The binder covered an exposed strand of its target, a metallopeptidase domain-containing protein, along with the loop leading into that strand and the helices and loops nearby. Every structure and binding outcome here was computed, and none was measured in an experiment.

The target sequence was: MSDYPLISQLKEASDYDKIFNLVKRTVEKTISRRRAGLSLVLTEIPNHIGAYFVEGGNNIYMNITILNAMKQLTTTKEEFNSFVYSILTHEYLHSLGYSEETLVRPLVKKICEEHFGPGHKTSTISSHELYSIYPKLRNLGPGRENNQNFKVIDNFDKSSMSYIG

The binder, an 87-residue miniprotein, started as: SKFVKELEKVENSKEFKKFVEKNYRKLWKFLKKNRKILEKLLNDEQKEALASFLAVQPGVSPYYIFSGDFAEIMLSIVKILLRELRR

The two are predicted to dock like this:
């Protein structure tokens, strides 16, 4: 039996909703906070930004250029899912009102280490700058914002409907 | 004033990345307030970087992935502004 039972669930996650279910459960277990009603939007964003959340809104925006690059640069499904988990945890904390990077970054690290272990890829990604781990991301150039080319992920945050029933 | 004093101490892109992590909203507002001054002083590459930085407003909370090249350009913009404001 593993000391980190959620690793297998992260490894097997087949879509963004399943990864986000892990984000919500792990955040709630560590800080006793949760919310619902979030959407995930993949869109073109300047490449110095991996994702963002609009304060007061309901959308997490993820950089589609970075996401597609990470699909090519990661070597396992677990590694890719670890990247997605880490960046979604970061933005989920923002959606809960934790706006300061100096608070959020250590908190993501704490959550990752607590639930996946300090040696796990989620912990590595949350503890280092992404370009340091994946230097080939420099090949993408500066990018641009293009709000006309976006993809809303249809099956996202479904587990927020965890009613008894 | 304390913000500007701390900003003046930033000498390289590594220090700048750490500064942004601590001071994103203040830096965003500082550059936004002085955008018209900067547009008269900056070259096209610097203007593009400034526009990219300002495109994500302080009411958003970004996951930053700064390259050294972008951080160097942004630091040069900051230094140009600080020199201009001292006149």
């Amino acid at each position: 039996m593993s000391d980190y039972p959620l690793i297998s669930q992260l490894k097997e996650a087949s879509d963004y909703d399943k990864i986000f279910n892990l984000v919500k459960r792990t955040v709630e277990k560590t800080i006793s906070r949760r919310r619902a009603g979030l959407s995930l939007v993949l869109t073109e964003i300047p490449n110095h930004i991996g994702a963002y959340f609009v304060e007061g809104g309901n959308n997490i925006y993820m950089n589609i250029t970075i996401l597609n690059a990470m699909k090519q640069l990661t070597t396992t499904k677990e590694e890719f899912n670890s990247f997605v988990y880490s960046i979604l945890t970061h933005e989920y904390l923002h959606s809960l009102g934790y706006s300061e990077e100096t608070l959020v970054r250590p908190l993501v690290k704490k959550i990752c280490e607590e639930h996946f272990g300090p040696g796990h890829k989620t912990s590595t990604i949350s503890s280092h700058e992404l370009y340091s781990i994946y230097p080939k991301l420099r090949n993408l150039g500066p990018g641009r914002e293009n709000n006309q080319n976006f993809k809303v992920i249809d099956n996202f945050d479904k587990s927020s409907m965890s009613y008894i029933g | 004033s304390k913000f500007v004093k701390e900003l003046e101490k930033v000498e390289n892109s590594k220090e700048f990345k750490k500064f942004v992590e601590k001071n994103y909203r203040k830096l965003w507002k500082f550059l936004k307030k002085n955008r018209k001054i900067l547009e008269k002083l900056l070259n096209d590459e610097q203007k593009e970087a400034l526009a990219s930085f300002l495109a994500v407003q302080p009411g958003v909370s970004p996951y930053y992935i700064f390259s050294g090249d972008f951080a160097e350009i942004m630091l040069s913009i900051v230094k140009i502004l600080l020199r201009e404001l001292r006149r």

Binder residues 59 to 65 ran alongside target residues H48 to E55, joined by backbone hydrogen bonds. The binder's helices added salt bridges, from K17, E21 and D69 to the target's E129, R105 and R138, respectively. Each variant was made from the best design so far and compared with it.

The first mutation, I65R, gave a poorer predicted binder. In the loop just past the binder's strand, isoleucine had nestled among target residues including I49, I66, L130 and Y131. With arginine, the binder could not be placed reliably, so its new contacts were unknown. A long, charged side chain probably suited this largely hydrophobic pocket badly.

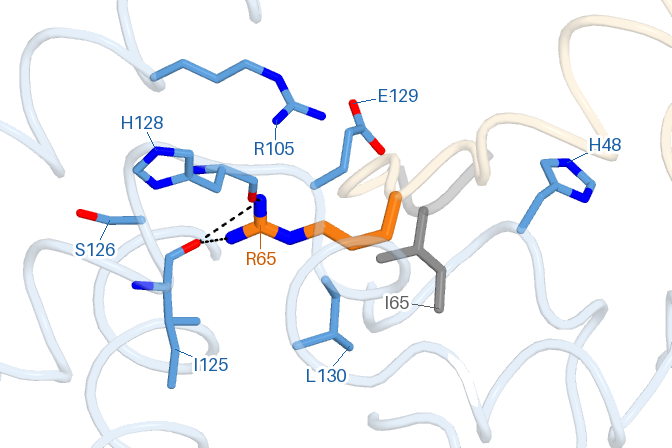
Binder mutation I65R, with the old side chain gray, the new one orange, and target residues including H48, E129 and L130 blue. Only one of the repeated predictions is pictured each time, with dashes for its possible hydrogen bonds; the description keeps to bonds found in a majority of the models.

S61Y, on the binder's strand, left predicted binding about the same. Like serine, tyrosine made a backbone hydrogen bond with target F53 and rested against H94. It also reached the target's S99 and hydrogen-bonded to E55, but these extra contacts brought no clear benefit, and serine stayed.

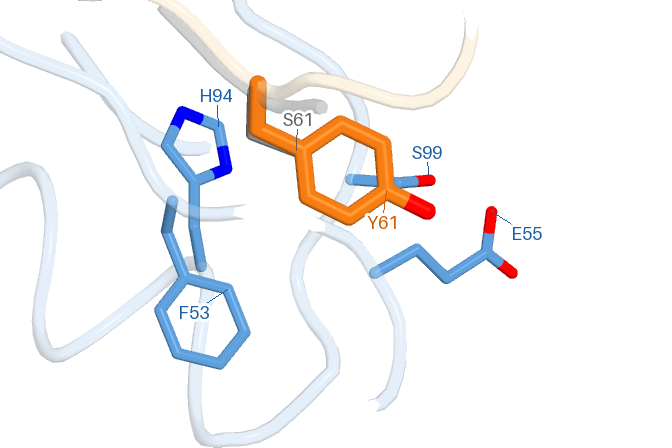
Binder mutation S61Y beside target F53, E55, H94 and S99.

Farther along the strand, Y64F was predicted to improve binding greatly. Tyrosine had lain against target E101, with its backbone hydrogen-bonded to R105, whereas phenylalanine settled against target I49. The two differ only by a hydroxyl, and removing it may have let the ring sit on a nonpolar surface without burying a polar group. This variant became the best design so far.

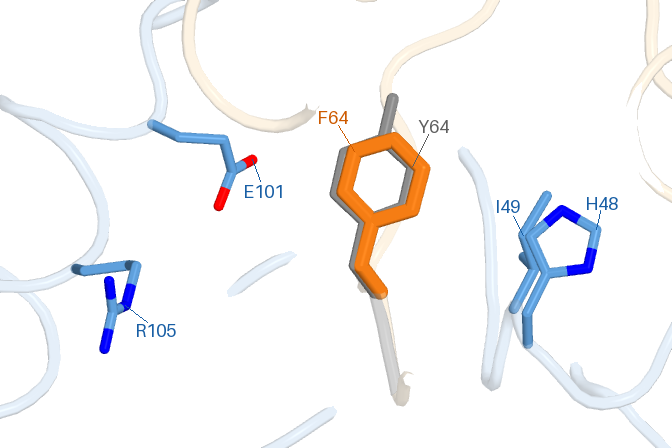
Binder mutation Y64F among target H48, I49, E101 and R105.

Combining F53G with F64W made a far poorer predicted binder. Position 53, in the binder's third helix, only grazed target H48 before and after. The tryptophan spread across target H48, I49 and E101, while binder E21 and E48 lost contact with target E101 and P142, respectively. The larger ring may have shifted the binder, or glycine may have weakened the helix; the two effects could not be separated.

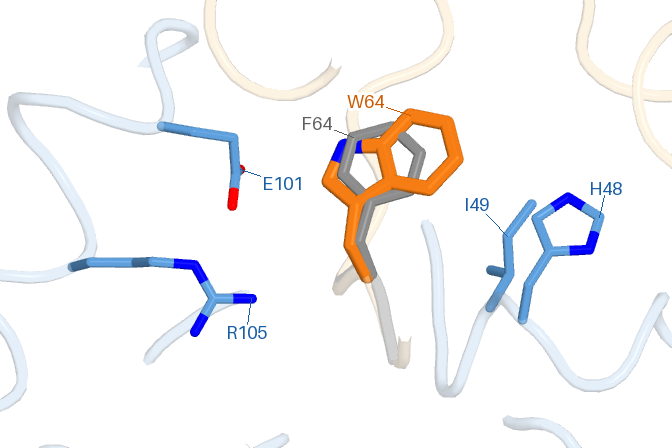
Binder mutation F64W with target H48, I49, E101 and R105.

F70P was predicted to impair binding severely. From the binder's fourth helix, phenylalanine had leaned on target H48, but proline merely brushed Y131, and binder K17 ended up near the similarly charged target R105. Proline probably cost both an aromatic contact and some helix stability, since it lacks a backbone amide hydrogen.

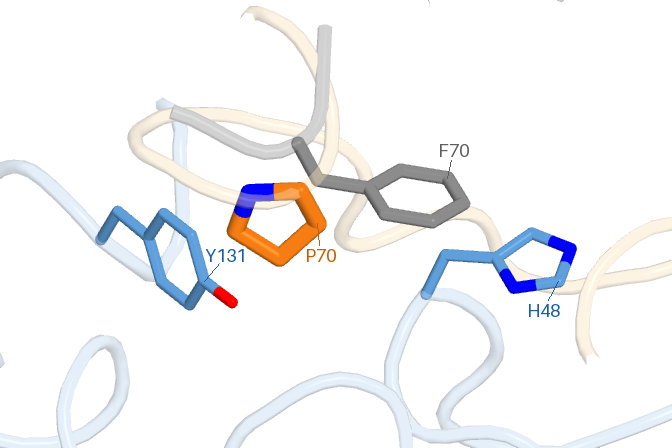
Binder mutation F70P near target H48 and Y131.

The next variant paired K17R with F64Y and was a much poorer predicted binder. Arginine, in the binder's second helix, preserved the salt bridge to target E129. Tyrosine left target I49 and returned to E101 and R105. Because the hydroxyl alone had already made a large difference, its return was the likelier cause, though arginine's own effect remained unknown.

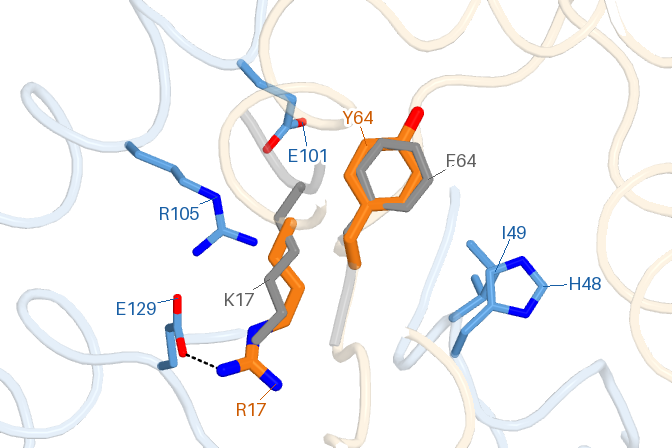
Binder mutations K17R and F64Y with target H48, I49, E101, R105 and E129.

F64N also sharply impaired predicted binding. The small, polar asparagine scarcely reached target H48 and I49, and the hydrogen bonds from binder G59 and S61 to target E55 disappeared. That suggested the phenyl ring's hold on I49 had helped to steady the far end of the strand as well.

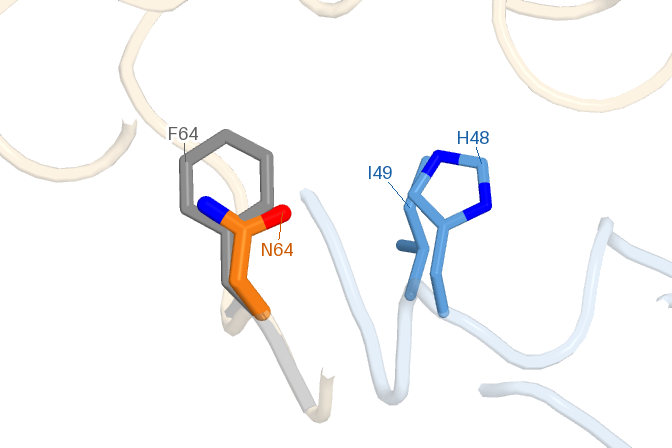
Binder mutation F64N next to target H48 and I49.

Together, S52T and F64I produced a poorer predicted binder. Serine, in the binder's third helix, had hydrogen-bonded to the backbone of target P142 and G143; threonine touched P46 and P142 without those bonds. Isoleucine lost target I49 and hardly met H48. Hydrophobicity alone may have been insufficient at position 64, although either mutation could have been responsible.

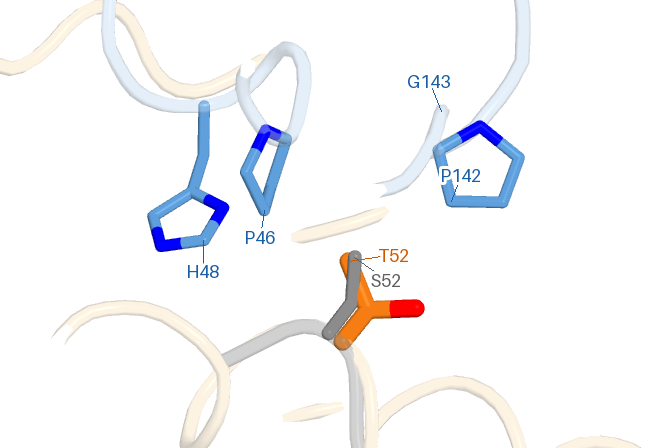
Binder mutation S52T with target P46, H48, P142 and G143.

E21A made little difference to predicted binding and was not kept. Alanine, in the binder's second helix, still touched target E101 but gave up the salt bridge to R105. Perhaps that bridge was worth little because it also held the binder's glutamate near the negative E101.

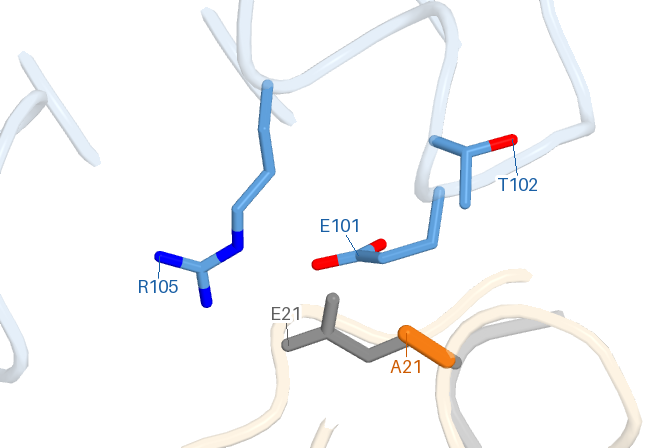
Binder mutation E21A beside target E101, T102 and R105.

With E48V and F64D, the design became a far poorer predicted binder. Binder E48, in the third helix, had contacted target P142, and F64 had covered target I49. No dependable arrangement of the new complex emerged. A negative charge beside I49 was a plausible liability, but the valine could have contributed too.

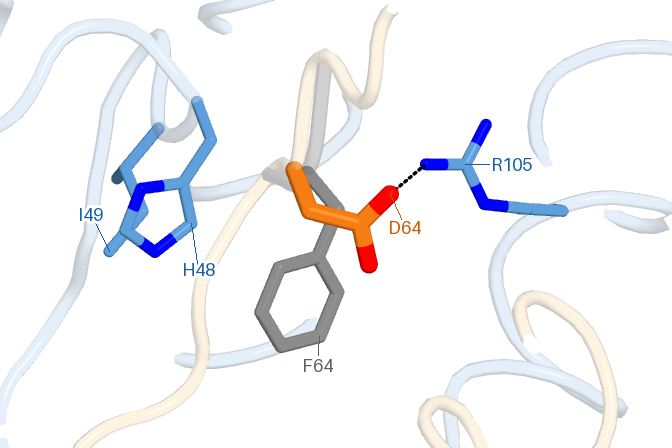
Binder mutation F64D with target H48, I49 and R105.

Predicted binding was essentially unchanged by Y63K, on the binder's strand. Lysine retained the backbone hydrogen bonds to target G50, A51 and E91 and still lay against I87 and H90, despite bringing its charge near R105. Its long hydrocarbon stem apparently stood in for the ring. Tyrosine was retained.

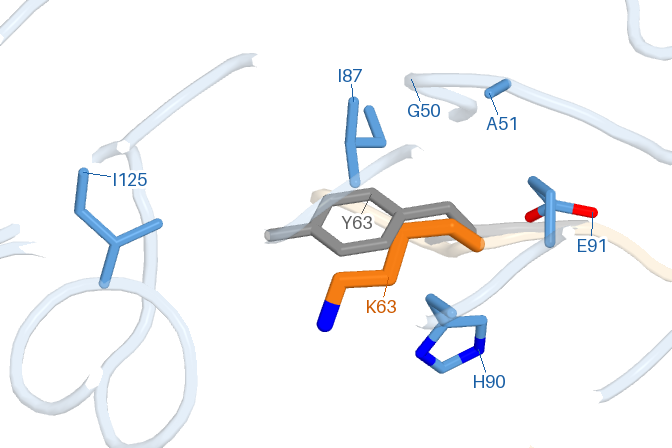
Binder mutation Y63K among target G50, A51, I87, H90 and E91.

S52Q and A55H, both in the binder's third helix, were jointly predicted to impair binding heavily. Glutamine kept the hydrogen bond to target G143 but not the one to P142. Histidine engaged target P46 and E145, which alanine had only skimmed, and hydrogen-bonded to E145. Meanwhile, binder E48 parted from target P142, and binder V56 from P46. The added bulk of one or both may have displaced the helix.

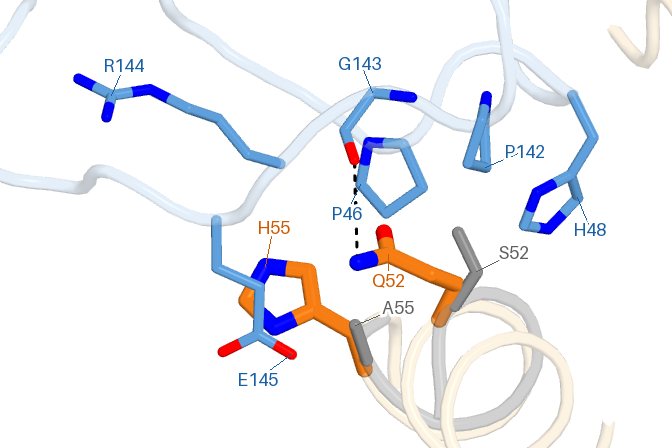
Binder mutations S52Q and A55H near target P46, P142, G143 and E145.

F70R yielded a poorer predicted binder. Arginine lay against target P142 and gave up the contact with H48. Proline had lost that same contact, so both results pointed to the value of an aromatic ring against this histidine.

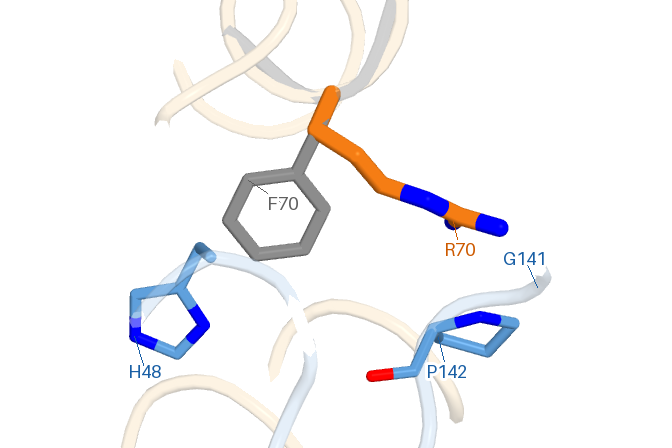
Binder mutation F70R with target H48, G141 and P142.

The variant carrying Y24W and F66W was a far better predicted binder, and both mutations were carried forward. Position 24, in the binder's second helix, had no consistent target contact with either side chain, while loop position 66 rested on target H48 with both. Nearby, binder F64 gained contact with H48, the backbone of P62 hydrogen-bonded to target H94, and Y63 shifted its packing from target A51 to G50. Binder S52 lost its hydrogen bond to target P142. The broader ring at 66 might have reseated the strand, or W24 might have firmed up the binder's fold, but neither was tried alone.

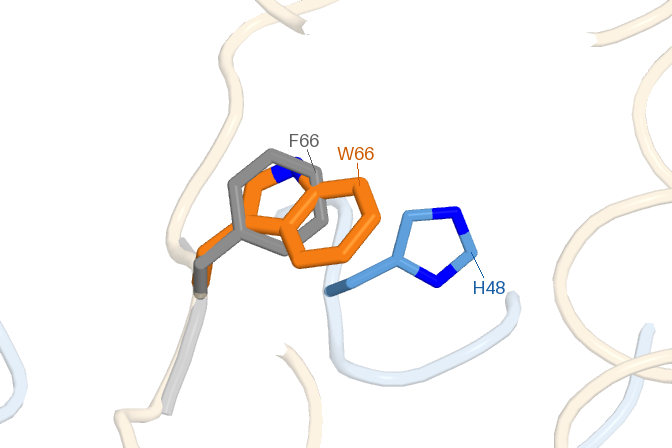
Binder mutation F66W beside target H48.

On that background, S61F was predicted to impair binding, so serine remained. Phenylalanine kept the backbone pairing with target F53 and touched E55, H94 and S99, but could not replace serine's hydrogen bond to E55. A salt bridge from binder R25 to E55 vanished too, as did the bond from binder P62 to H94. Tyrosine had been tolerated here, albeit in the starting design, which hinted that the hydroxyl mattered more than size.

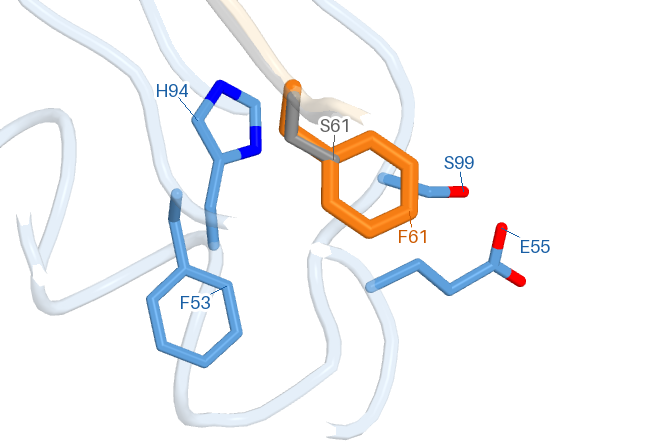
Binder mutation S61F among target F53, E55, H94 and S99.

The best design overall thus carried Y24W, Y64F and F66W. It was a far better predicted binder than the starting design, with a confidently modelled interface.

Its sequence was: SKFVKELEKVENSKEFKKFVEKNWRKLWKFLKKNRKILEKLLNDEQKEALASFLAVQPGVSPYFIWSGDFAEIMLSIVKILLRELRR

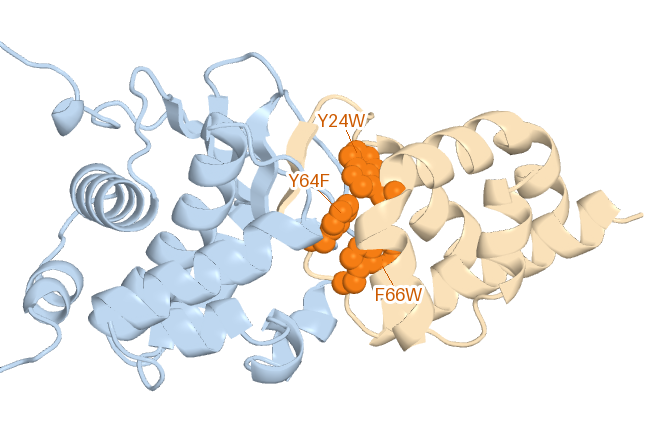
The whole final complex, with the target pale blue, the binder pale orange, and side chains that differ from the start as orange spheres.

So what did this target want from a binder? The predictions favored a strand paired with the target's own, with hydrophobic side chains gathered around target H48 and I49. On the binder, that meant isoleucine in the pocket at 65, phenylalanine at 64 and 70, and tryptophan at 66, accompanied by tryptophan at 24. Position 64 looked especially selective, since no variant replacing its phenylalanine held up, although most carried a second mutation.

Elsewhere on the binder, the predictions leaned toward a hydroxyl at 61, facing target E55, and more tentatively toward small residues at 52 and 55. They tolerated alanine at 21 and lysine at 63. They disfavored polar or charged groups at 64 and 65, proline or arginine at 70, and extra bulk that gained local contacts while loosening those around it.